# Changing a minibinder against an archaeal KH domain protein

The target is a K Homology (KH) domain-containing protein from Archaea.

Target sequence: MRVRRLRIPKERIGSVIGPDGEVKNRLEKETETEIDLDSETGEVIVKSSEEKPLQALAACDIIKAVGRGFSPEHAFNLLDDDMYLEVIDITRYTGGSEKAKSRLKGRVIGRGGRTRQAIEENAEVFVSIYGKSIAIIGGPERLQIAREAIAMLLDGAPHSAVYKFLEQKRRELKKRPDLWKK

Starting binder sequence: MTYKKMKELFLEVVKKLGLEKKKEIYPYNFEKIPKRFYRYYKDEDDPEKVYNALEKYIDRKFR

Predicted complex (target, then binder):
């Protein structure tokens, strides 16, 4: 039996449990894990056998994704071992200023959520902006495209340049050789 | 276990299974699999246990 510990914001524990425990129960069933949650501290303990190590890791990544603001439905995409979670720490661009952090989050969201939506649609990923982080769920190539777009925004690039980059990458995704898709 | 050792084991498994050409087809997965297994097994001292886990996973995923 292997035990893994992680911590998420305590206000997100309810989302990991879900209505009548349905999210937790599904997570335990799909990953063959036992999950203990502490709603007072945000601590999560994931217990698993050593027979299926990547399922245990997927459980941890799903919990982490919910902790970073993803819905359970979007986080469950991480059960697919070709889907990855990446978390970008905004404070690396700001040095810790709350005002600068809020401004950079606003750049990634955009007016009416337009920029976030453009990233999600063109790169075919899920994006969550929560607390001091921007998190991405997607396949490896798509996740790399989204990370670059977000890095451009955090570094101050004009939104028009980001949209042009995203549109070019969307076209490249549709045209690439398809030796691994099948 | 070190990341260097993890990558050595990964490459040994790829070679044993005859999958060197698939490495060219799936470059992102071939980079990410040893990193993922390292996250899980970095405190594991038994390289044969890790080799067997890698072999089982890679065989199922790519063959």
């Amino acid at each position: 039996m292997r035990v893994r510990r992680l911590r998420i914001p305590k206000e997100r524990i309810g989302s990991v449990i879900g209505p009548d425990g349905e999210v937790k129960n599904r997570l335990e069933k799909e990953t063959e894990t036992e999950i203990d949650l502490d709603s007072e501290t945000g601590e999560v303990i994931v217990k698993s056998s050593e027979e299926k190590p990547l399922q245990a890791l997927a459980a941890c990544d799903i919990i982490k994704a919910v902790g970073r603001g993803f819905s359970p439905e979007h986080a469950f995409n991480l059960l697919d071992d070709d889907m990855y979670l990446e978390v970008i720490d905004i404070t690396r661009y700001t040095g810790g200023s709350e005002k600068a952090k809020s401004r950079l989050k606003g750049r990634v969201i955009g007016r009416g959520g337009r920029t976030r939506q453009a990233i999600e649609e063109n790169a075919e990923v899920f994006v969550s902006i929560y607390g001091k982080s921007i998190a991405i769920i997607g396949g490896p190539e798509r996740l790399q495209i989204a990370r670059e777009a977000i890095a451009m925004l955090l570094d101050g690039a004009p939104h028009s340049a980001v949209y042009k980059f995203l549109e070019q990458k969307r076209r490249e995704l549709k045209k690439r050789p398809d030796l691994w898709k099948k | 276990m070190t990341y260097k050792k993890m990558k050595e084991l990964f490459l040994e498994v790829v070679k044993k299974l005859g999958l060197e050409k698939k490495k060219e087809i799936y470059p992102y997965n071939f980079e990410k699999i040893p990193k993922r297994f390292y996250r899980y097994y970095k405190d594991e001292d038994d390289p044969e246990k890790v080799y067997n886990a890698l072999e089982k996973y890679i065989d199922r995923k790519f063959r």

Every structure and every effect on binding described here comes from computation, not experiment.

## Arg36Ile and Tyr40Asp

Both changes fall in the binder's third helix. The starting design, our first incumbent, cannot be placed reliably on the target, so the old residues have no known partners. With these changes, predicted binding goes down. The mutant cannot be placed either, leaving no contacts to explain why.

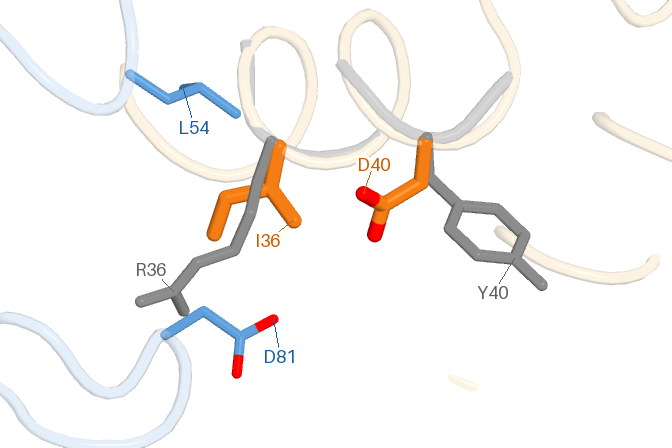
Tyr40Asp and Arg36Ile near target Leu54 and Asp81, with the old binder overlaid on the new pose (old side chains gray, new ones orange, target residues blue). Dashes in these pictures mark polar contacts in a single prediction; the text goes by what most predictions agree on, which may be fewer bonds.

## Arg39His, Tyr41Met and Tyr57Met

Binder Arg39 and Tyr41 lie in helix 3 and Tyr57 in helix 4, all without established contacts. Replacing them leaves a weaker predicted binder. Its placement is still uncertain and offers no explanation, and the starting design stays.

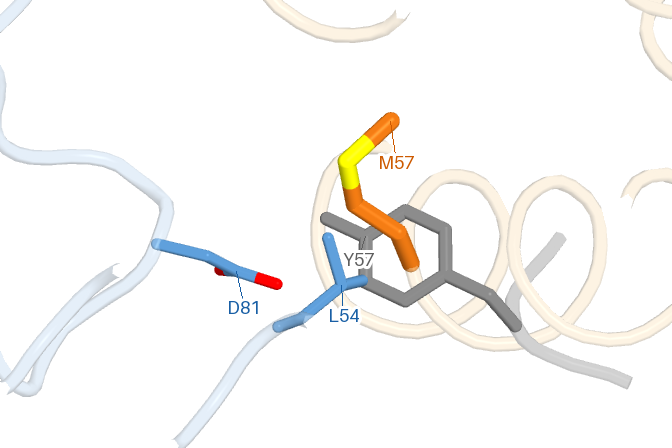
Tyr57Met with target Leu54 and Asp81.

## Ile25Lys, Tyr28Asp and Lys32Tyr

These binder residues, Ile25 in helix 2 and the others in helix 3, also lack known partners. The mutant's predicted association is strongly favored over the incumbent's, and it takes over with all three changes.

A credible complex now appears. Binder Tyr32 rests against target Tyr84, Glu86, Pro140 and Leu143, and hydrogen-bonds to Glu86 and Gln144. Binder Asp28 meets target Pro140, Glu141 and Gln144, while the backbone of binder Lys25 bonds to target Arg176. Tyrosine's ring and hydroxyl plausibly suit this partly greasy, partly polar patch, but no change is tested alone.

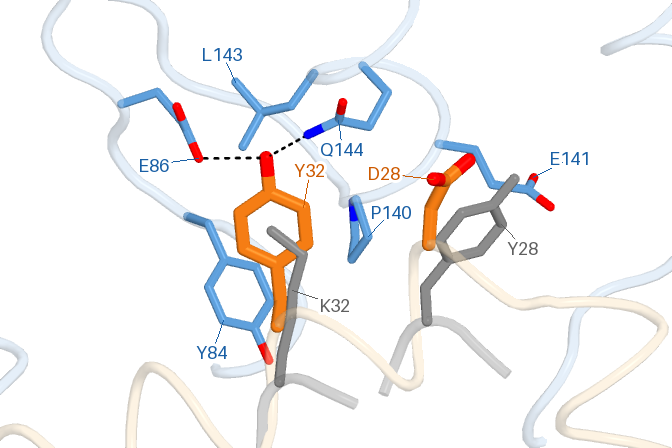
Lys32Tyr and Tyr28Asp with target Tyr84, Glu86, Pro140, Glu141, Leu143 and Gln144.

## Tyr32Ile, Lys35Glu and Tyr40Phe

In helix 3, binder Tyr32 holds the patch just described and Lys35 has no regular partner. Binder Tyr40 lies against target Arg2, Arg4, Pro53 and Leu57, its backbone bonding to Arg2. If all three are changed, modelled binding drops sharply. The pose becomes unreliable. Isoleucine cannot reproduce Tyr32's hydrogen bonds, a likely cost, though the other changes may contribute.

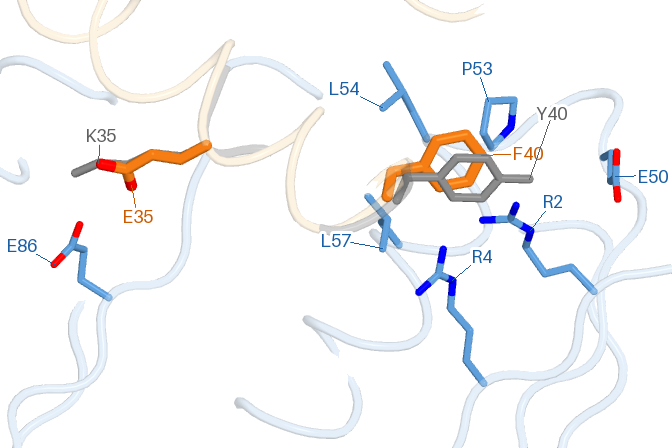
Tyr40Phe and Lys35Glu overlaid on the earlier pose, with target residues including Arg2, Pro53, Leu57 and Glu86.

## Tyr26Phe, Tyr40Asp and Lys61His

Binder Tyr26, in a loop, contacts target Arg176 and Leu179 and bonds to the Pro177 backbone. Besides Tyr40, the mutant replaces binder Lys61 in helix 4, which forms salt bridges with target Asp81 and Asp82 and touches Trp180. The changes leave a much weaker predicted binder, with no dependable pose. Losing the lysine's charge and putting an acid against nonpolar residues are both plausible causes.

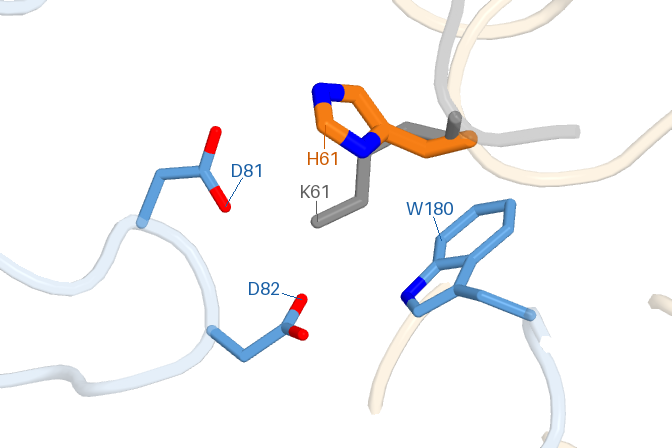
Lys61His overlaid on the earlier pose, with target Asp81, Asp82 and Trp180.

## Tyr26Ile and Tyr40Leu

The same two binder tyrosines, one by target Leu179 and the other by Pro53 and Leu57, become aliphatic. Predicted association is on par with the incumbent's, so neither change is kept.

Binder Leu40 nestles against target Pro53, Leu54 and Leu57, while binder Ile26 only grazes target Trp180. Binder Glu31 gains a salt bridge with target Arg147, perhaps offsetting lost contacts. Neither tyrosine appears indispensable.

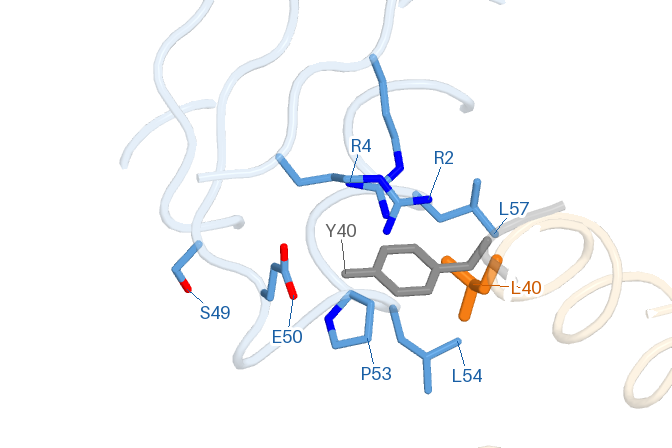
Tyr40Leu with target residues including Pro53, Leu54 and Leu57.

## Asp28Ala and Lys35Phe

Binder Asp28 sits against target Pro140, Glu141 and Gln144, while Lys35 is unengaged. With these changes, computed binding goes down, and the incumbent stays.

Ala28 keeps the same neighbors and Phe35 finds no partner, but binder Tyr32 loses its hydrogen bond to target Gln144. The cost may therefore be indirect.

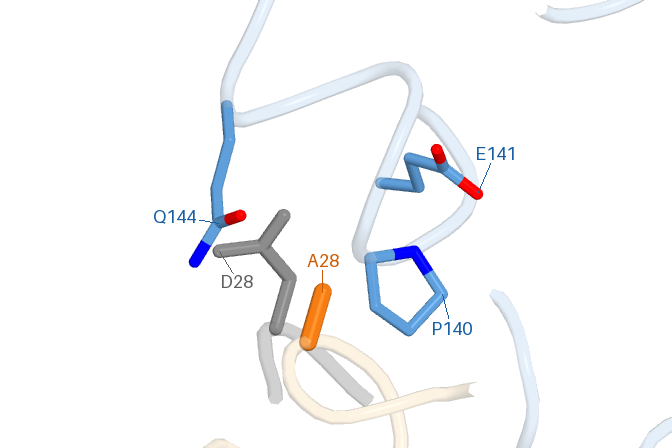
Asp28Ala with target Pro140, Glu141 and Gln144.

## Tyr41Asn and Lys49Glu

Binder Tyr41 brushes target Pro53, and binder Lys49, in helix 4, forms a salt bridge with target Glu50. Changing both leaves an about equally good predicted binder, which is not adopted.

The pose shifts. Binder Asn41 hydrogen-bonds to target Arg4 and binder Lys35 pairs with target Glu86, while the Glu50 bridge and contacts with target Arg176 and Leu179 disappear. Gains and losses seem to cancel.

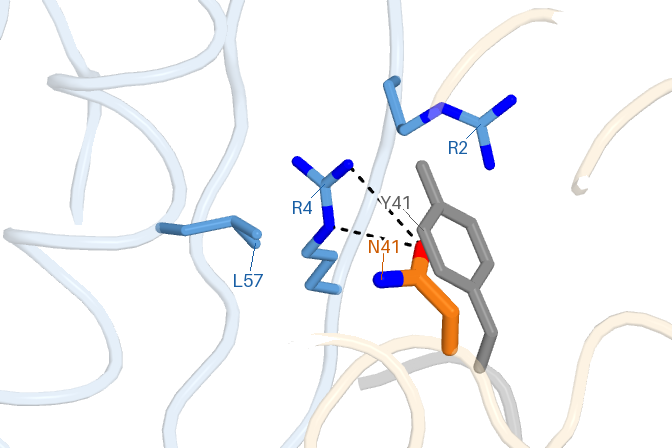
Tyr41Asn with target Arg2, Arg4 and Leu57, the old binder overlaid on the new pose.

## Tyr26Arg and Phe62Tyr

Binder Tyr26 and Phe62, the latter in helix 4, both touch the target's C-terminal tail, at Leu179 and Trp180 respectively. The mutant's association is predicted to be strongly disfavored against the incumbent's. No trustworthy pose remains. Both changes add polarity beside hydrophobic residues, which may be the problem.

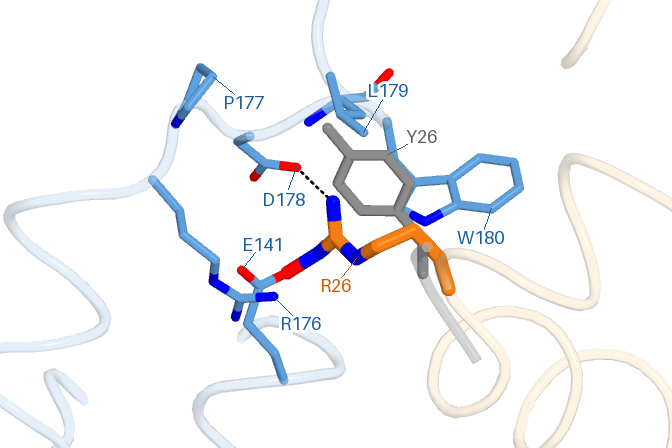
Tyr26Arg with target Glu141 and the stretch from Arg176 to Trp180.

## Lys22Phe and Asp28Glu

Binder Lys22, in helix 2, lies along target Leu179 and bonds to its backbone, while binder Asp28 adjoins target Glu141. If both are changed, predicted binding falls steeply.

Phe22 cannot donate that bond and hardly reaches Leu179, which also loses binder Asn29 and Phe30. The longer Glu28 brings its negative charge close to Glu141. A looser hold on the tail and charge repulsion could both contribute.

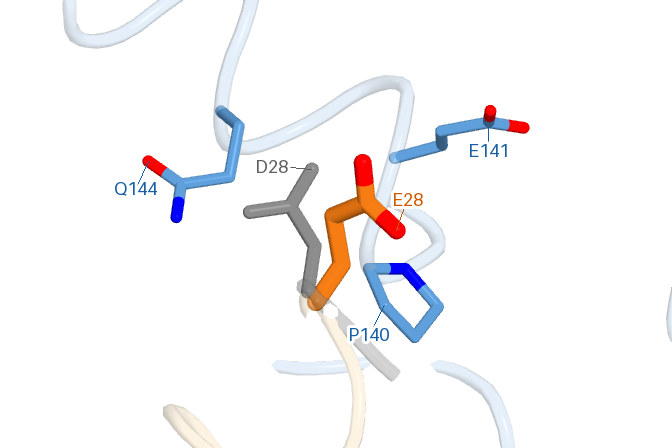
Asp28Glu with target Pro140, Glu141 and Gln144.

## Ile33Leu and Tyr57Arg

Binder Ile33, in helix 3, touches target Trp180, and binder Tyr57 leans on target Leu54 and Asp81. The changes leave a far weaker binder in the model, without a reliable placement. Arginine might seem suited to Asp81, but it may cover Leu54 poorly, and leucine's different branching may fit Trp180 less well.

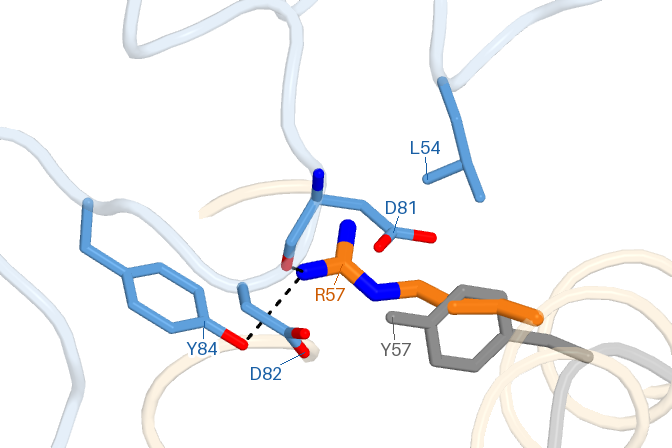
Tyr57Arg with target Leu54, Asp81, Asp82 and Tyr84.

## Tyr26His and Tyr40Phe

Binder Tyr26 again gives up its place by the target's tail, and Tyr40 its place by target Pro53 and Leu57. Predicted association is heavily disfavored relative to the incumbent.

Phe40 keeps most of the tyrosine's neighbors. His26 still touches target Leu179 but bonds to Glu141 instead of Pro177, and binder Asp28 and Tyr32 each lose contact. Since isoleucine and leucine are tolerated together here, missing hydroxyls alone cannot explain the drop.

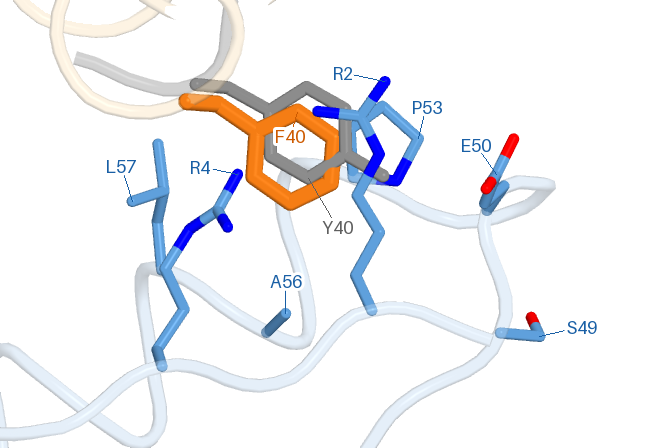
Tyr40Phe with target residues including Arg2, Arg4, Pro53 and Leu57.

## Ile33Val and Tyr41Trp

Binder Ile33, against target Trp180, shrinks, while binder Tyr41, at the edge of target Pro53, grows. With both changes, computed binding goes far down. The pose is again uncertain. This second loss involving Ile33 suggests a shape requirement, although the bulky tryptophan could be responsible.

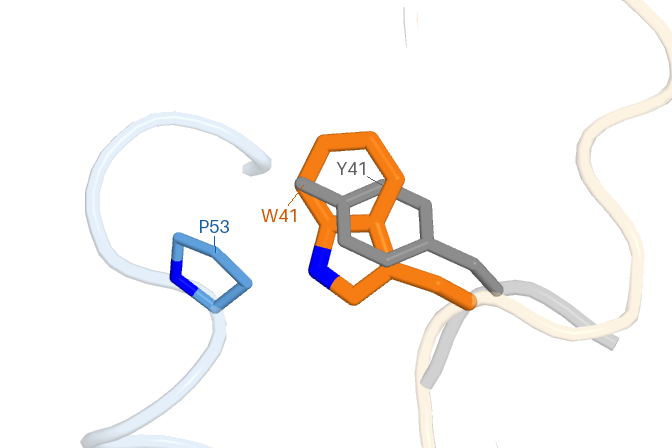
Tyr41Trp overlaid on the earlier pose, with target Pro53.

## Asp28Phe and Ile33Tyr

Aromatic rings replace binder Asp28, beside target Pro140, and binder Ile33, beside target Trp180. They leave a much weaker predicted binder that cannot be placed with confidence. Crowding is a reasonable guess, especially as the unplaced starting design also has a ring at position 28.

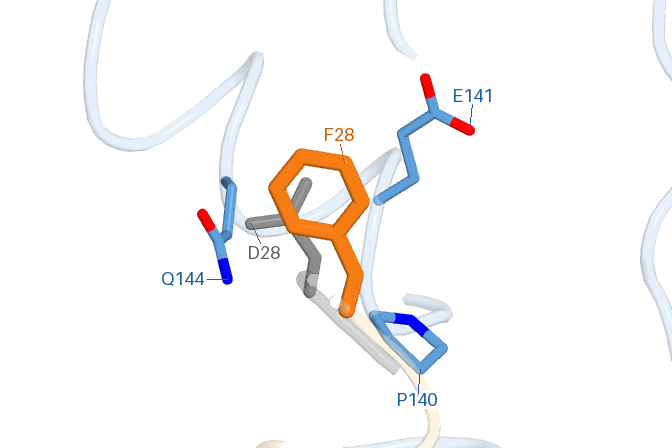
Asp28Phe with target Pro140, Glu141 and Gln144.

## Pro47Asp and Ile58Phe

Both binder residues belong to helix 4, and neither consistently touches the target. The mutant's predicted association is favored over the incumbent's, and both changes are carried forward.

The new residues also stay out of the interface. However, binder Lys22 moves from target Leu179 to Trp180, and binder Tyr26 trades its bond to target Pro177 for one to the Leu179 backbone. Altered packing within the binder may present these residues better.

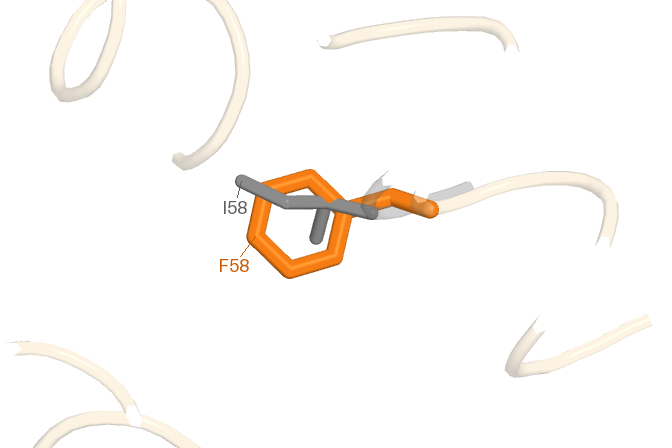
Ile58Phe, with no target residue close enough to draw.

## Phe37Tyr and Arg60Phe

Binder Phe37, in helix 3, contacts target Leu54, while binder Arg60, in helix 4, skims target Leu54 and Asp81. If both are changed, predicted binding drops sharply.

Tyr37 still meets Leu54, Phe60 has no lasting partner, and binder Tyr26 loses a bond to the target's Trp180 backbone. These modest differences do not explain so large a loss.

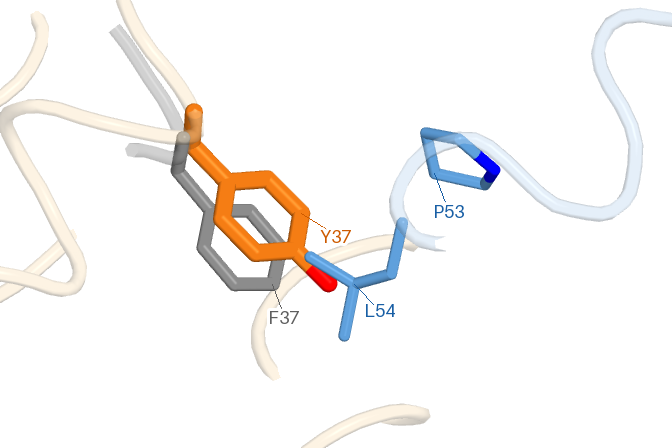
Phe37Tyr with target Pro53 and Leu54.

## Lys22Tyr and Lys49Glu

Binder Lys22 now rests on target Trp180 and bonds to its backbone. Binder Lys49 pairs with target Glu50, though near the positive Arg2. Replacing both leaves a far weaker predicted binder.

Tyr22 touches target Leu179 instead, binder Tyr26 loses its grip on Trp180, and Glu49 faces the like-charged Glu50. Lys49Glu is tolerated alongside Tyr41Asn, whereas both rings tried at position 22 accompany large losses. That points to Lys22, though the earlier mutant's pose differs.

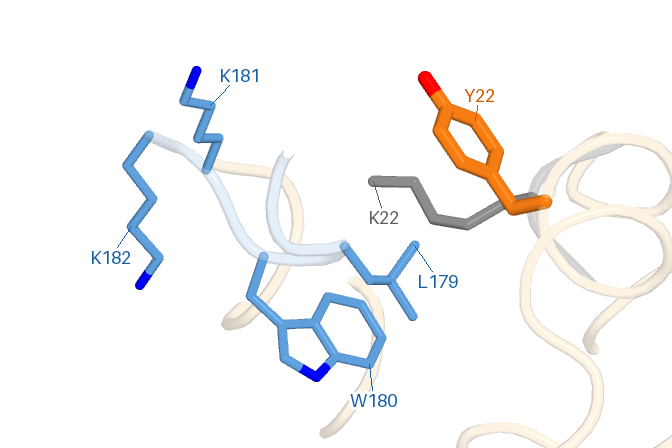
Lys22Tyr with target Leu179, Trp180, Lys181 and Lys182.

## Met6Leu and Pro34Ala

Binder Met6, in helix 1, and Pro34, in helix 3, make no persistent contact with the target. For this mutant, modelled association is favored over the incumbent's, and both changes are kept.

Neither new residue reaches the target, but binder Tyr57 now hydrogen-bonds to target Asp81, and binder Asp28 moves away from the like-charged target Glu141. Alanine generally suits a helix better than proline, so a subtle structural adjustment is plausible, though unproven.

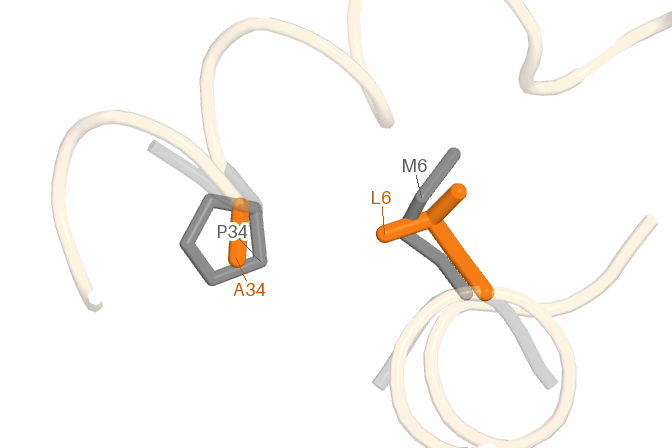
Met6Leu and Pro34Ala, with no target residue close enough to draw.

## What the target wants

The best design carries Met6Leu, Ile25Lys, Tyr28Asp, Lys32Tyr, Pro34Ala, Pro47Asp and Ile58Phe. It is predicted to bind far better than the start, with a confidently modelled interface.

Final binder sequence: MTYKKLKELFLEVVKKLGLEKKKEKYPDNFEYIAKRFYRYYKDEDDDEKVYNALEKYFDRKFR

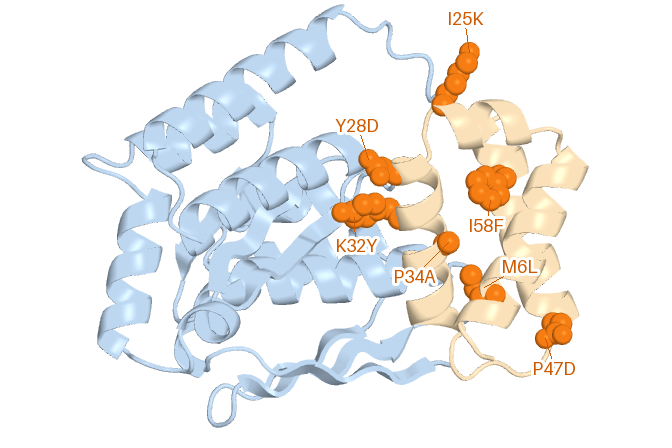
The final complex, with the target pale blue, the binder pale orange and side chains that differ from the start as orange spheres.

The predictions favor a binder that surrounds target Trp180 with nonpolar surface, supplied by binder Phe30, Ile33 and Phe62, while binder Lys22 and Tyr26 bond to the tail's backbone. They favor tyrosine at binder position 32, for the mixed patch around target Tyr84, Glu86 and Pro140, with a compact aspartate nearby at 28.

The target's Pro53, Leu54 and Leu57 call for hydrophobic cover from binder Phe37, Tyr57 and either tyrosine or leucine at 40. Charges complete the modelled interface: binder Lys61 pairs with target Asp81 and Asp82, binder Arg39 with target Asp61, binder Lys49 with target Glu50, and binder Glu44 with target Arg2.

The predictions discourage rings at binder positions 22 and 28, a longer acid near target Glu141, an acid at binder position 40, and even conservative replacements of binder Ile33. They also reward some changes outside the interface. Because every mutant combines changes, these preferences remain inferences about individual positions.